Q: The target is a phage tail terminator family protein from Roseburia inulinivorans, possibly a single domain of it: MIQKVIDGIIVAIRTEYDSAHFKVYTELVEQGLRNPCFSVMCLNPSVEVTGKVRSRRYYPFVIDYFPKSDDEPVDECNTVYETLIECLGDIIVEDKIIHGSNVSGNVVDGVLHFQITYDLFLLKKEELESMMQFEESTKVM

The starting binder is an 87-residue minibinder: NRPPSPNTERRSLVVRKRQPDGSIVRVRLTLERPRGQKFTPEMRAQLEAGFARIVAMLEAEGLASAEDIAYLERLFKQFLAALDLSN

Where do they meet?

A: The binder's second strand pairs with the target's C-terminal strand, around M131 to V140, with the binder's first helix alongside. Its second helix and first strand cover a patch including target V11, T15, D90, I92, D95 and I97. These structures and all the outcomes come from prediction, with no binding measured. Each round edits the baseline, the best design so far.

Q: Would I24V with R28Y loosen the binder's hold?

A: Probably not; the predicted hold stays about the same, so neither edit is kept. Both sit on the pairing strand. Position 24 loses its backbone hydrogen bonds to target S130 and M132. Position 28 trades backbone bonds to target F134 and E136, and a salt bridge with E135, for contacts with S137 and T138, suggesting that the pairing slides.

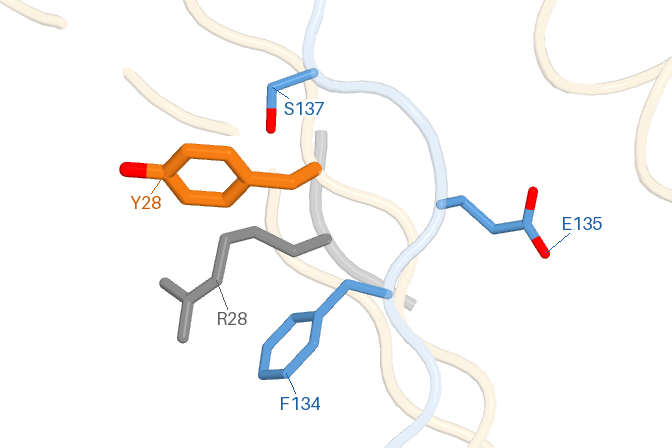
R28Y near target F134, E135 and S137, with the old side chain gray, the new one orange and target residues blue. Each close-up shows one of several predicted models, with close polar atoms joined by dashes; a bond that most other predictions lack is treated as absent in the text.

Q: Is binding lower or higher after R53E?

A: Lower, by prediction, and the edit is dropped. R53, on the first helix, forms a salt bridge with target E136. Glutamate would put two negative charges together, which may be why the model cannot place the binder reliably.

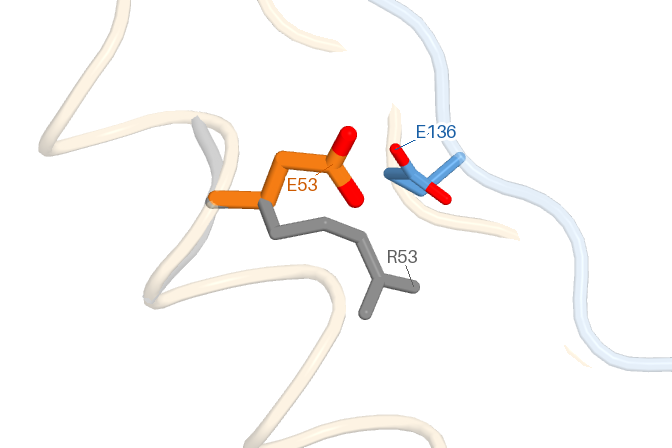
R53E beside target E136.

Q: Do V25E and L31I tend to improve or spoil binding?

A: Neither, in the model, so the baseline stands. On the pairing strand, V25 rests against target F134, whereas glutamate only grazes M132. I31 keeps leucine's contact with target T138. A new salt bridge from binder R16 to target E127 may offset the lost packing.

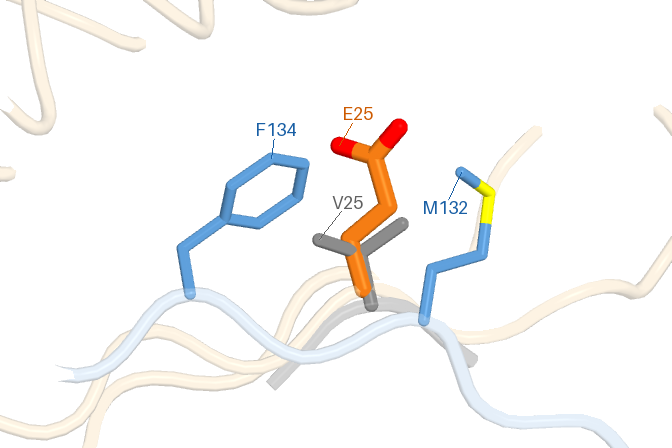
V25E with target M132 and F134.

Q: Is binding better after E32T and A82K, or not?

A: No, it is predicted to be worse, and both are discarded. E32 pairs through its backbone with target T138 and V140 and lies against K139, while A82, on the second helix, touches target V11. The new placement is uncertain. Removing an acid beside lysine or crowding valine with a long charged chain could each be responsible.

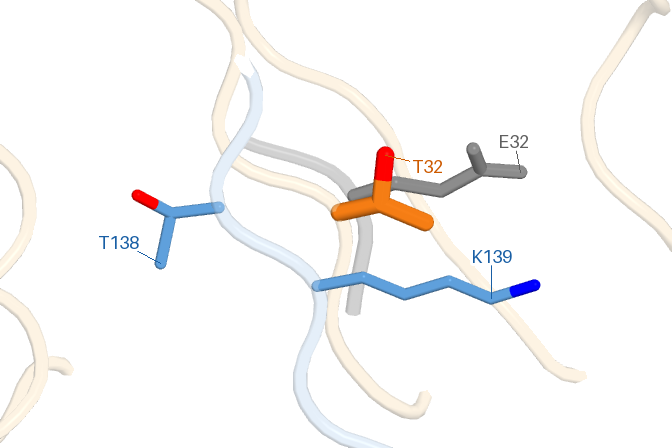
E32T near target T138 and K139.

Q: Would R28K with K77L compromise the hold?

A: Unlikely; the computed hold hardly changes, and the baseline stays. K28 keeps the backbone bonds to target F134 and E136 but loses the salt bridge with E135, which therefore looks dispensable. On the second helix, leucine leans on target T15 as lysine did.

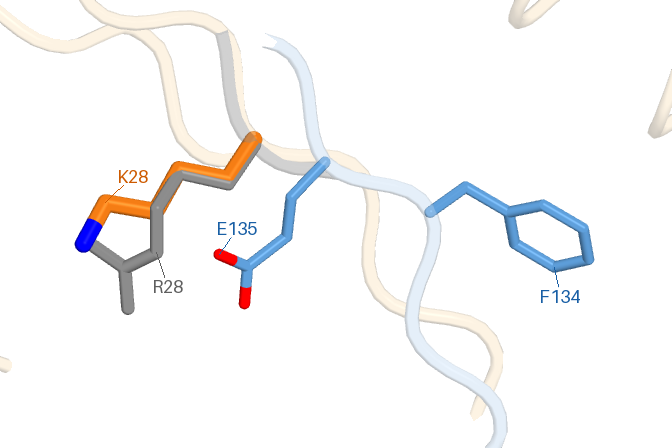
R28K with target F134 and E135.

Q: Does Q78F lower or raise binding?

A: It lowers predicted binding sharply and is rejected. From the second helix, Q78 nestles against target A12, T15 and I92 and hydrogen-bonds to the backbone of C87, D90 and I92. Phenylalanine is bulkier and cannot make those bonds, a likely reason that no dependable complex emerges.

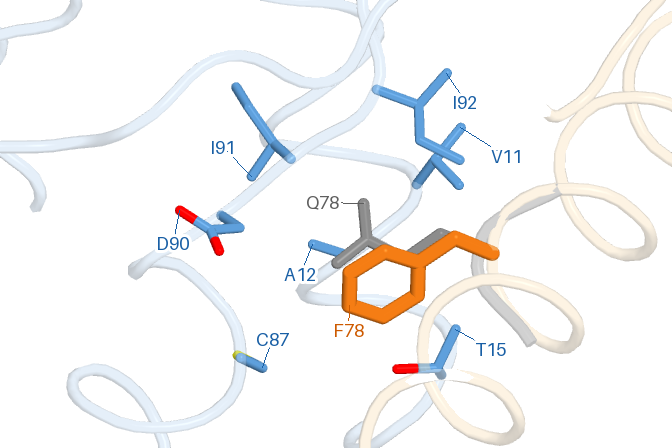
Q78F amid target A12, T15, C87, D90 and I92.

Q: Do S12Q and I54L help or harm?

A: They help in the prediction, and both enter the baseline. On the first strand, S12 scarcely reaches target D95, while Q12 gains a hydrogen bond to it involving the backbone. L54, on the first helix, covers target F134, E135 and E136 as isoleucine did. Binder R53 and E61 add packing on target E136 and F134, though binder R26 loses its hydrogen bond to Q133. Neither edit can be credited alone.

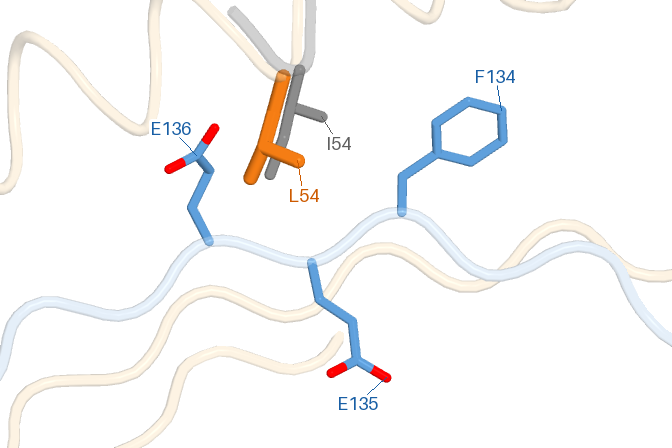
I54L against target F134, E135 and E136.

Q: Is binding any better with T30Y and L31Q?

A: No, the model makes it worse, so neither stays. T30 pairs with the backbone of target E136 and T138, and L31 lies against T138. Neither replacement keeps a stable contact, and binder E32 leaves target K139. A bulky ring beside a newly polar position may unsettle this end of the pairing.

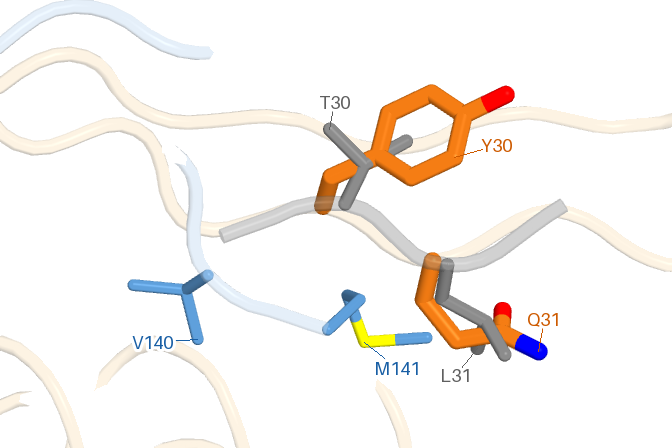
T30Y and L31Q near target V140 and M141, with the old binder laid onto the new pose.

Q: Would L47K with Q78F weaken the hold?

A: Yes, the predicted hold weakens greatly, and the pair is set aside. L47, on the first helix, only brushes target T138, while Q78 again gives up its bonds to the target backbone. The binder's position becomes doubtful. Q78F does comparable damage alone, so this says little about L47K.

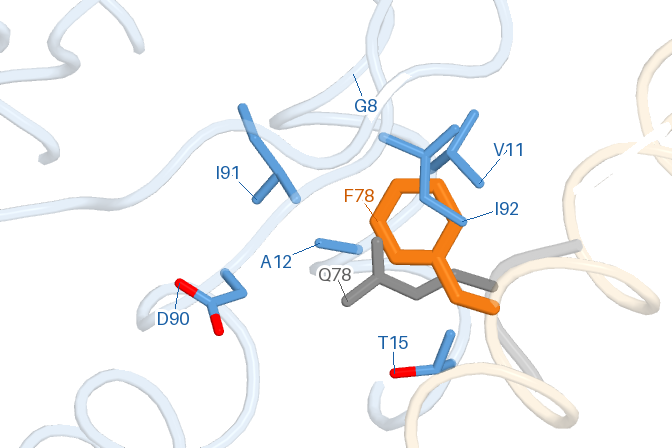
Q78F among target V11, A12, T15, D90 and I92.

Q: Is binding lower or higher after R28Y and L75F?

A: Much lower, as modelled, and both are dropped. R28 pairs with target F134 and E136, and L75, on the second helix, sits against target I97. No trustworthy arrangement replaces these contacts. Since R28Y is tolerated alongside I24V, suspicion falls on L75F.

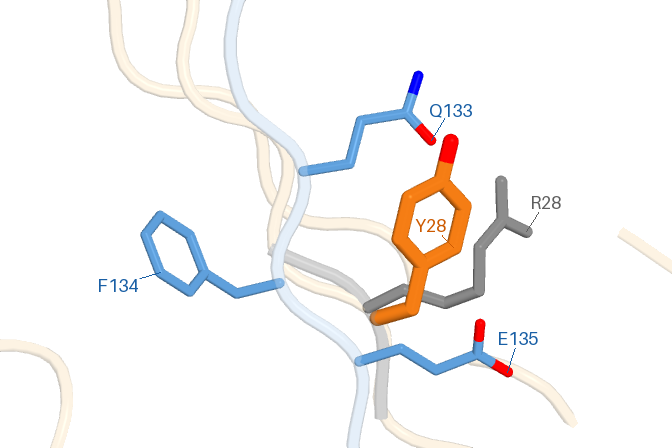
R28Y near target Q133, F134 and E135.

Q: Does L75F alone improve or spoil binding?

A: It spoils predicted binding badly and is not kept. Leucine makes a hydrophobic contact with target I97, but with phenylalanine the model finds no convincing fit. The ring is hydrophobic too, so size or shape is the probable obstacle.

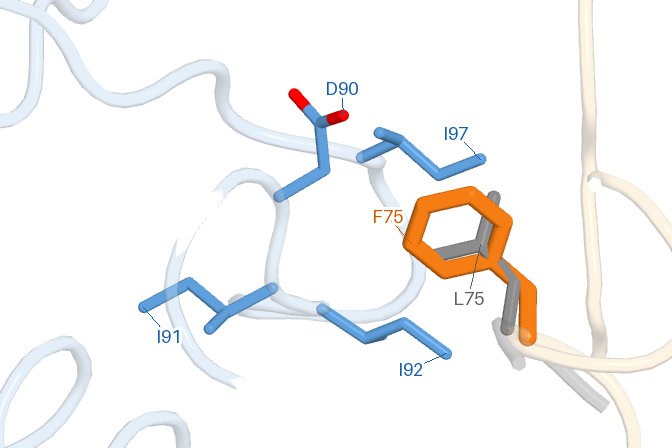
L75F near target D90, I91, I92 and I97.

Q: Is binding better after R26E, or not?

A: Better, the prediction says, and E26 joins the baseline. This pairing-strand position keeps its backbone bonds to target M132 and F134 and its packing on M131 and Q133. Glutamate also restores a hydrogen bond to Q133, whose amide can donate to a carboxylate. That may contribute, although arginine also bonds to Q133 in the starting design.

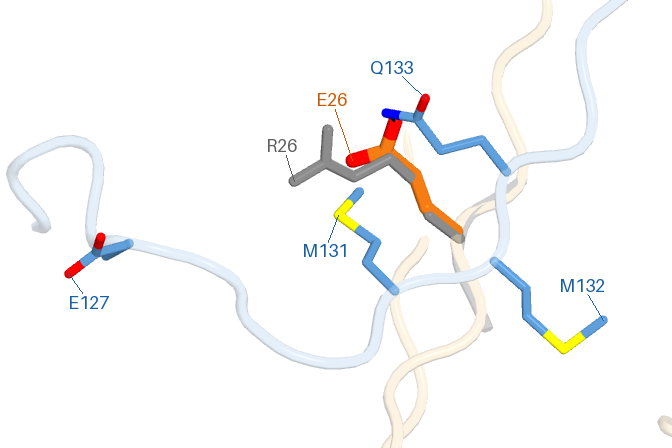
R26E with target E127, M131, M132 and Q133.

Q: Would T30S with A81V compromise the hold?

A: Unlikely; the hold is expected to tighten, and both are carried forward. S30 keeps the backbone bonds to target E136 and T138 but stops packing on S137. On the second helix, A81 hardly reaches the target, whereas valine meets its V11, R14 and T15, and binder Q78 now touches V11 too. Filling that gap plausibly helps, but neither edit is tested separately.

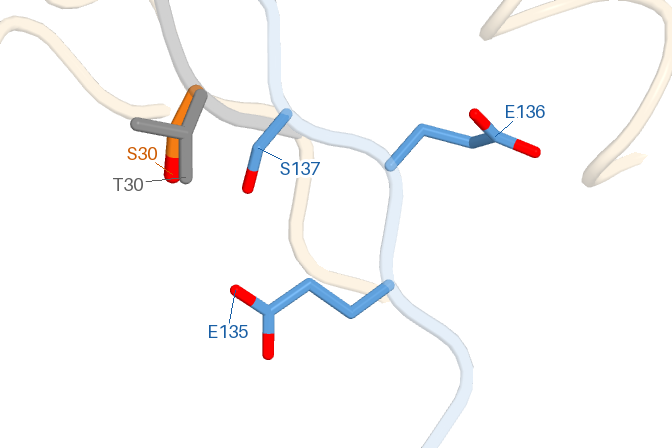
T30S beside target E135, E136 and S137.

Q: Do R11K and L75N lower or raise binding?

A: They lower computed binding considerably, so the baseline stands. On the first strand, R11 forms a salt bridge with target D95, which lysine only skims, and binder Q12 loses its bond there too. N75 still touches target I97 but loses leucine's contact with D90, and its polar amide seems a poor partner for isoleucine. Either edit could be to blame.

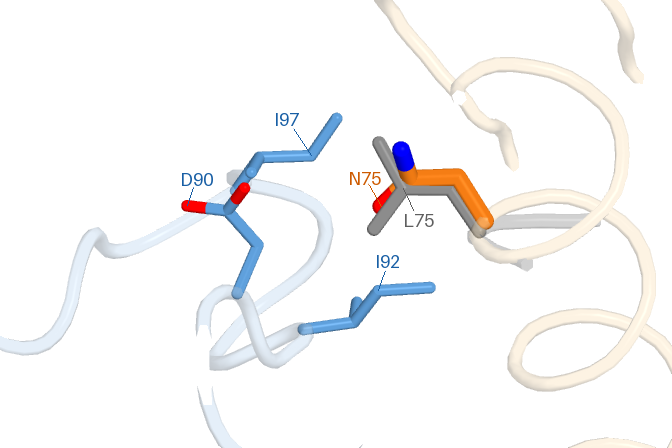
L75N with target D90, I92 and I97.

Q: Do R11Q and R74P tend to improve or spoil binding?

A: They spoil it severely in the model, and neither is retained. Neutral Q11 loses the salt bridge with target D95, and P74 loses arginine's contact with target E86. Proline may also distort the second helix, consistent with binder Q78 slipping off target I92. Their separate effects are unknown.

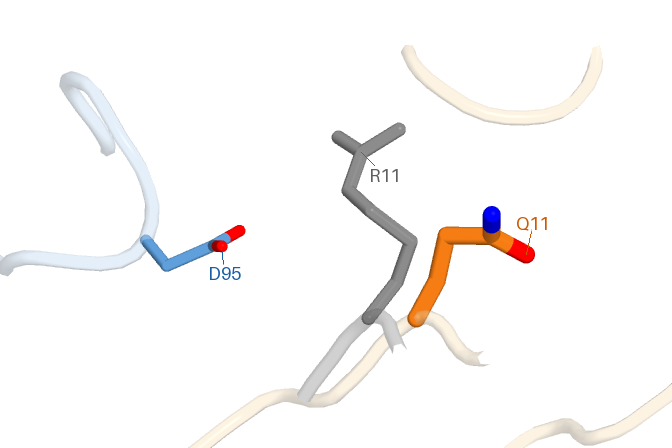
R11Q beside target D95.

Q: Is binding better with S23D and L54F?

A: No, it is predicted to be far worse, and both are discarded. S23, early in the pairing strand, touches target S130, and aspartate does not hold that contact. F54 still meets target F134 and E136 but loses E135. Binder Q12 and E26 also lose their hydrogen bonds to target D95 and Q133, so the added bulk or charge may shift the wider interface.

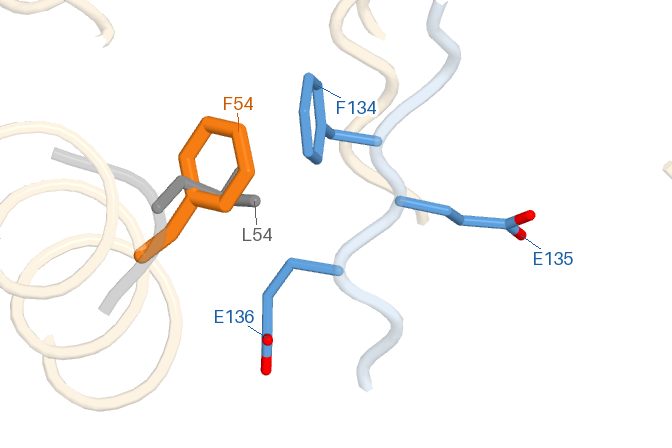
L54F against target F134, E135 and E136.

Q: Would Q19L with Q46S weaken the hold?

A: Probably not; the modelled hold is essentially unchanged, and the baseline stays. On the first strand, Q19 has no lasting target contact, and leucine merely grazes target M132. On the first helix, S46 keeps glutamine's contact with target T138 and adds a hydrogen bond, while binder E26 loses packing on Q133. An extra bond need not bring a net gain.

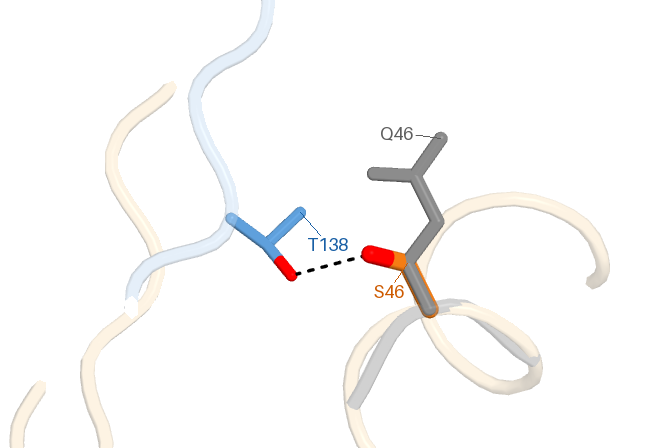
Q46S beside target T138.

Q: Which design comes out best?

A: The one carrying S12Q, R26E, T30S, I54L and A81V, with a confidently modelled interface and far better predicted binding than the start: NRPPSPNTERRQLVVRKRQPDGSIVEVRLSLERPRGQKFTPEMRAQLEAGFARLVAMLEAEGLASAEDIAYLERLFKQFLVALDLSN

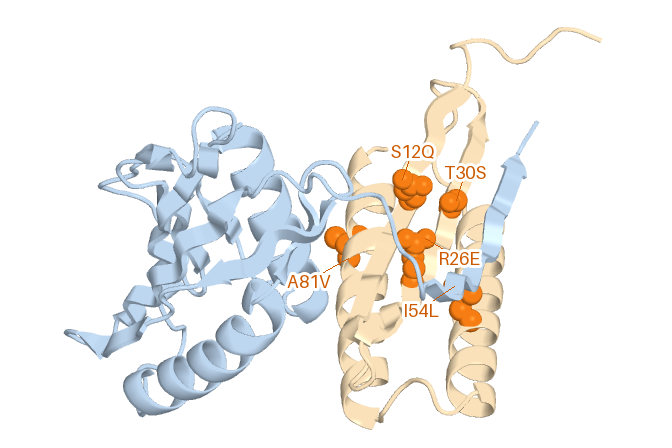
The final complex, with the target pale blue, the binder pale orange and side chains that differ from the start as orange spheres.

Q: What does this target want from a binder?

A: The predictions favor a strand pairing with target S130 to V140 through the backbones of binder positions 24, 26, 28, 30 and 32. Glutamate suits 26, beside target Q133, while 28 tolerates lysine. Hydrophobic V25, L54, M57, L58 and L63 surround target F134, and binder R53 supplies a positive charge opposite target E136.

At the other patch, they favor binder Q78 bonding to the target backbone and L75 against target I97. Evidence from paired edits also supports binder R11 and Q12 at target D95, and V81 near target V11 and T15.

The clearest things to avoid are phenylalanine at binder 75 or 78 and glutamate at 53. With less certainty, since they appear only in pairs, the predictions also disfavor replacing R11, aromatic rings at 30 or 54, proline at 74 and asparagine at 75.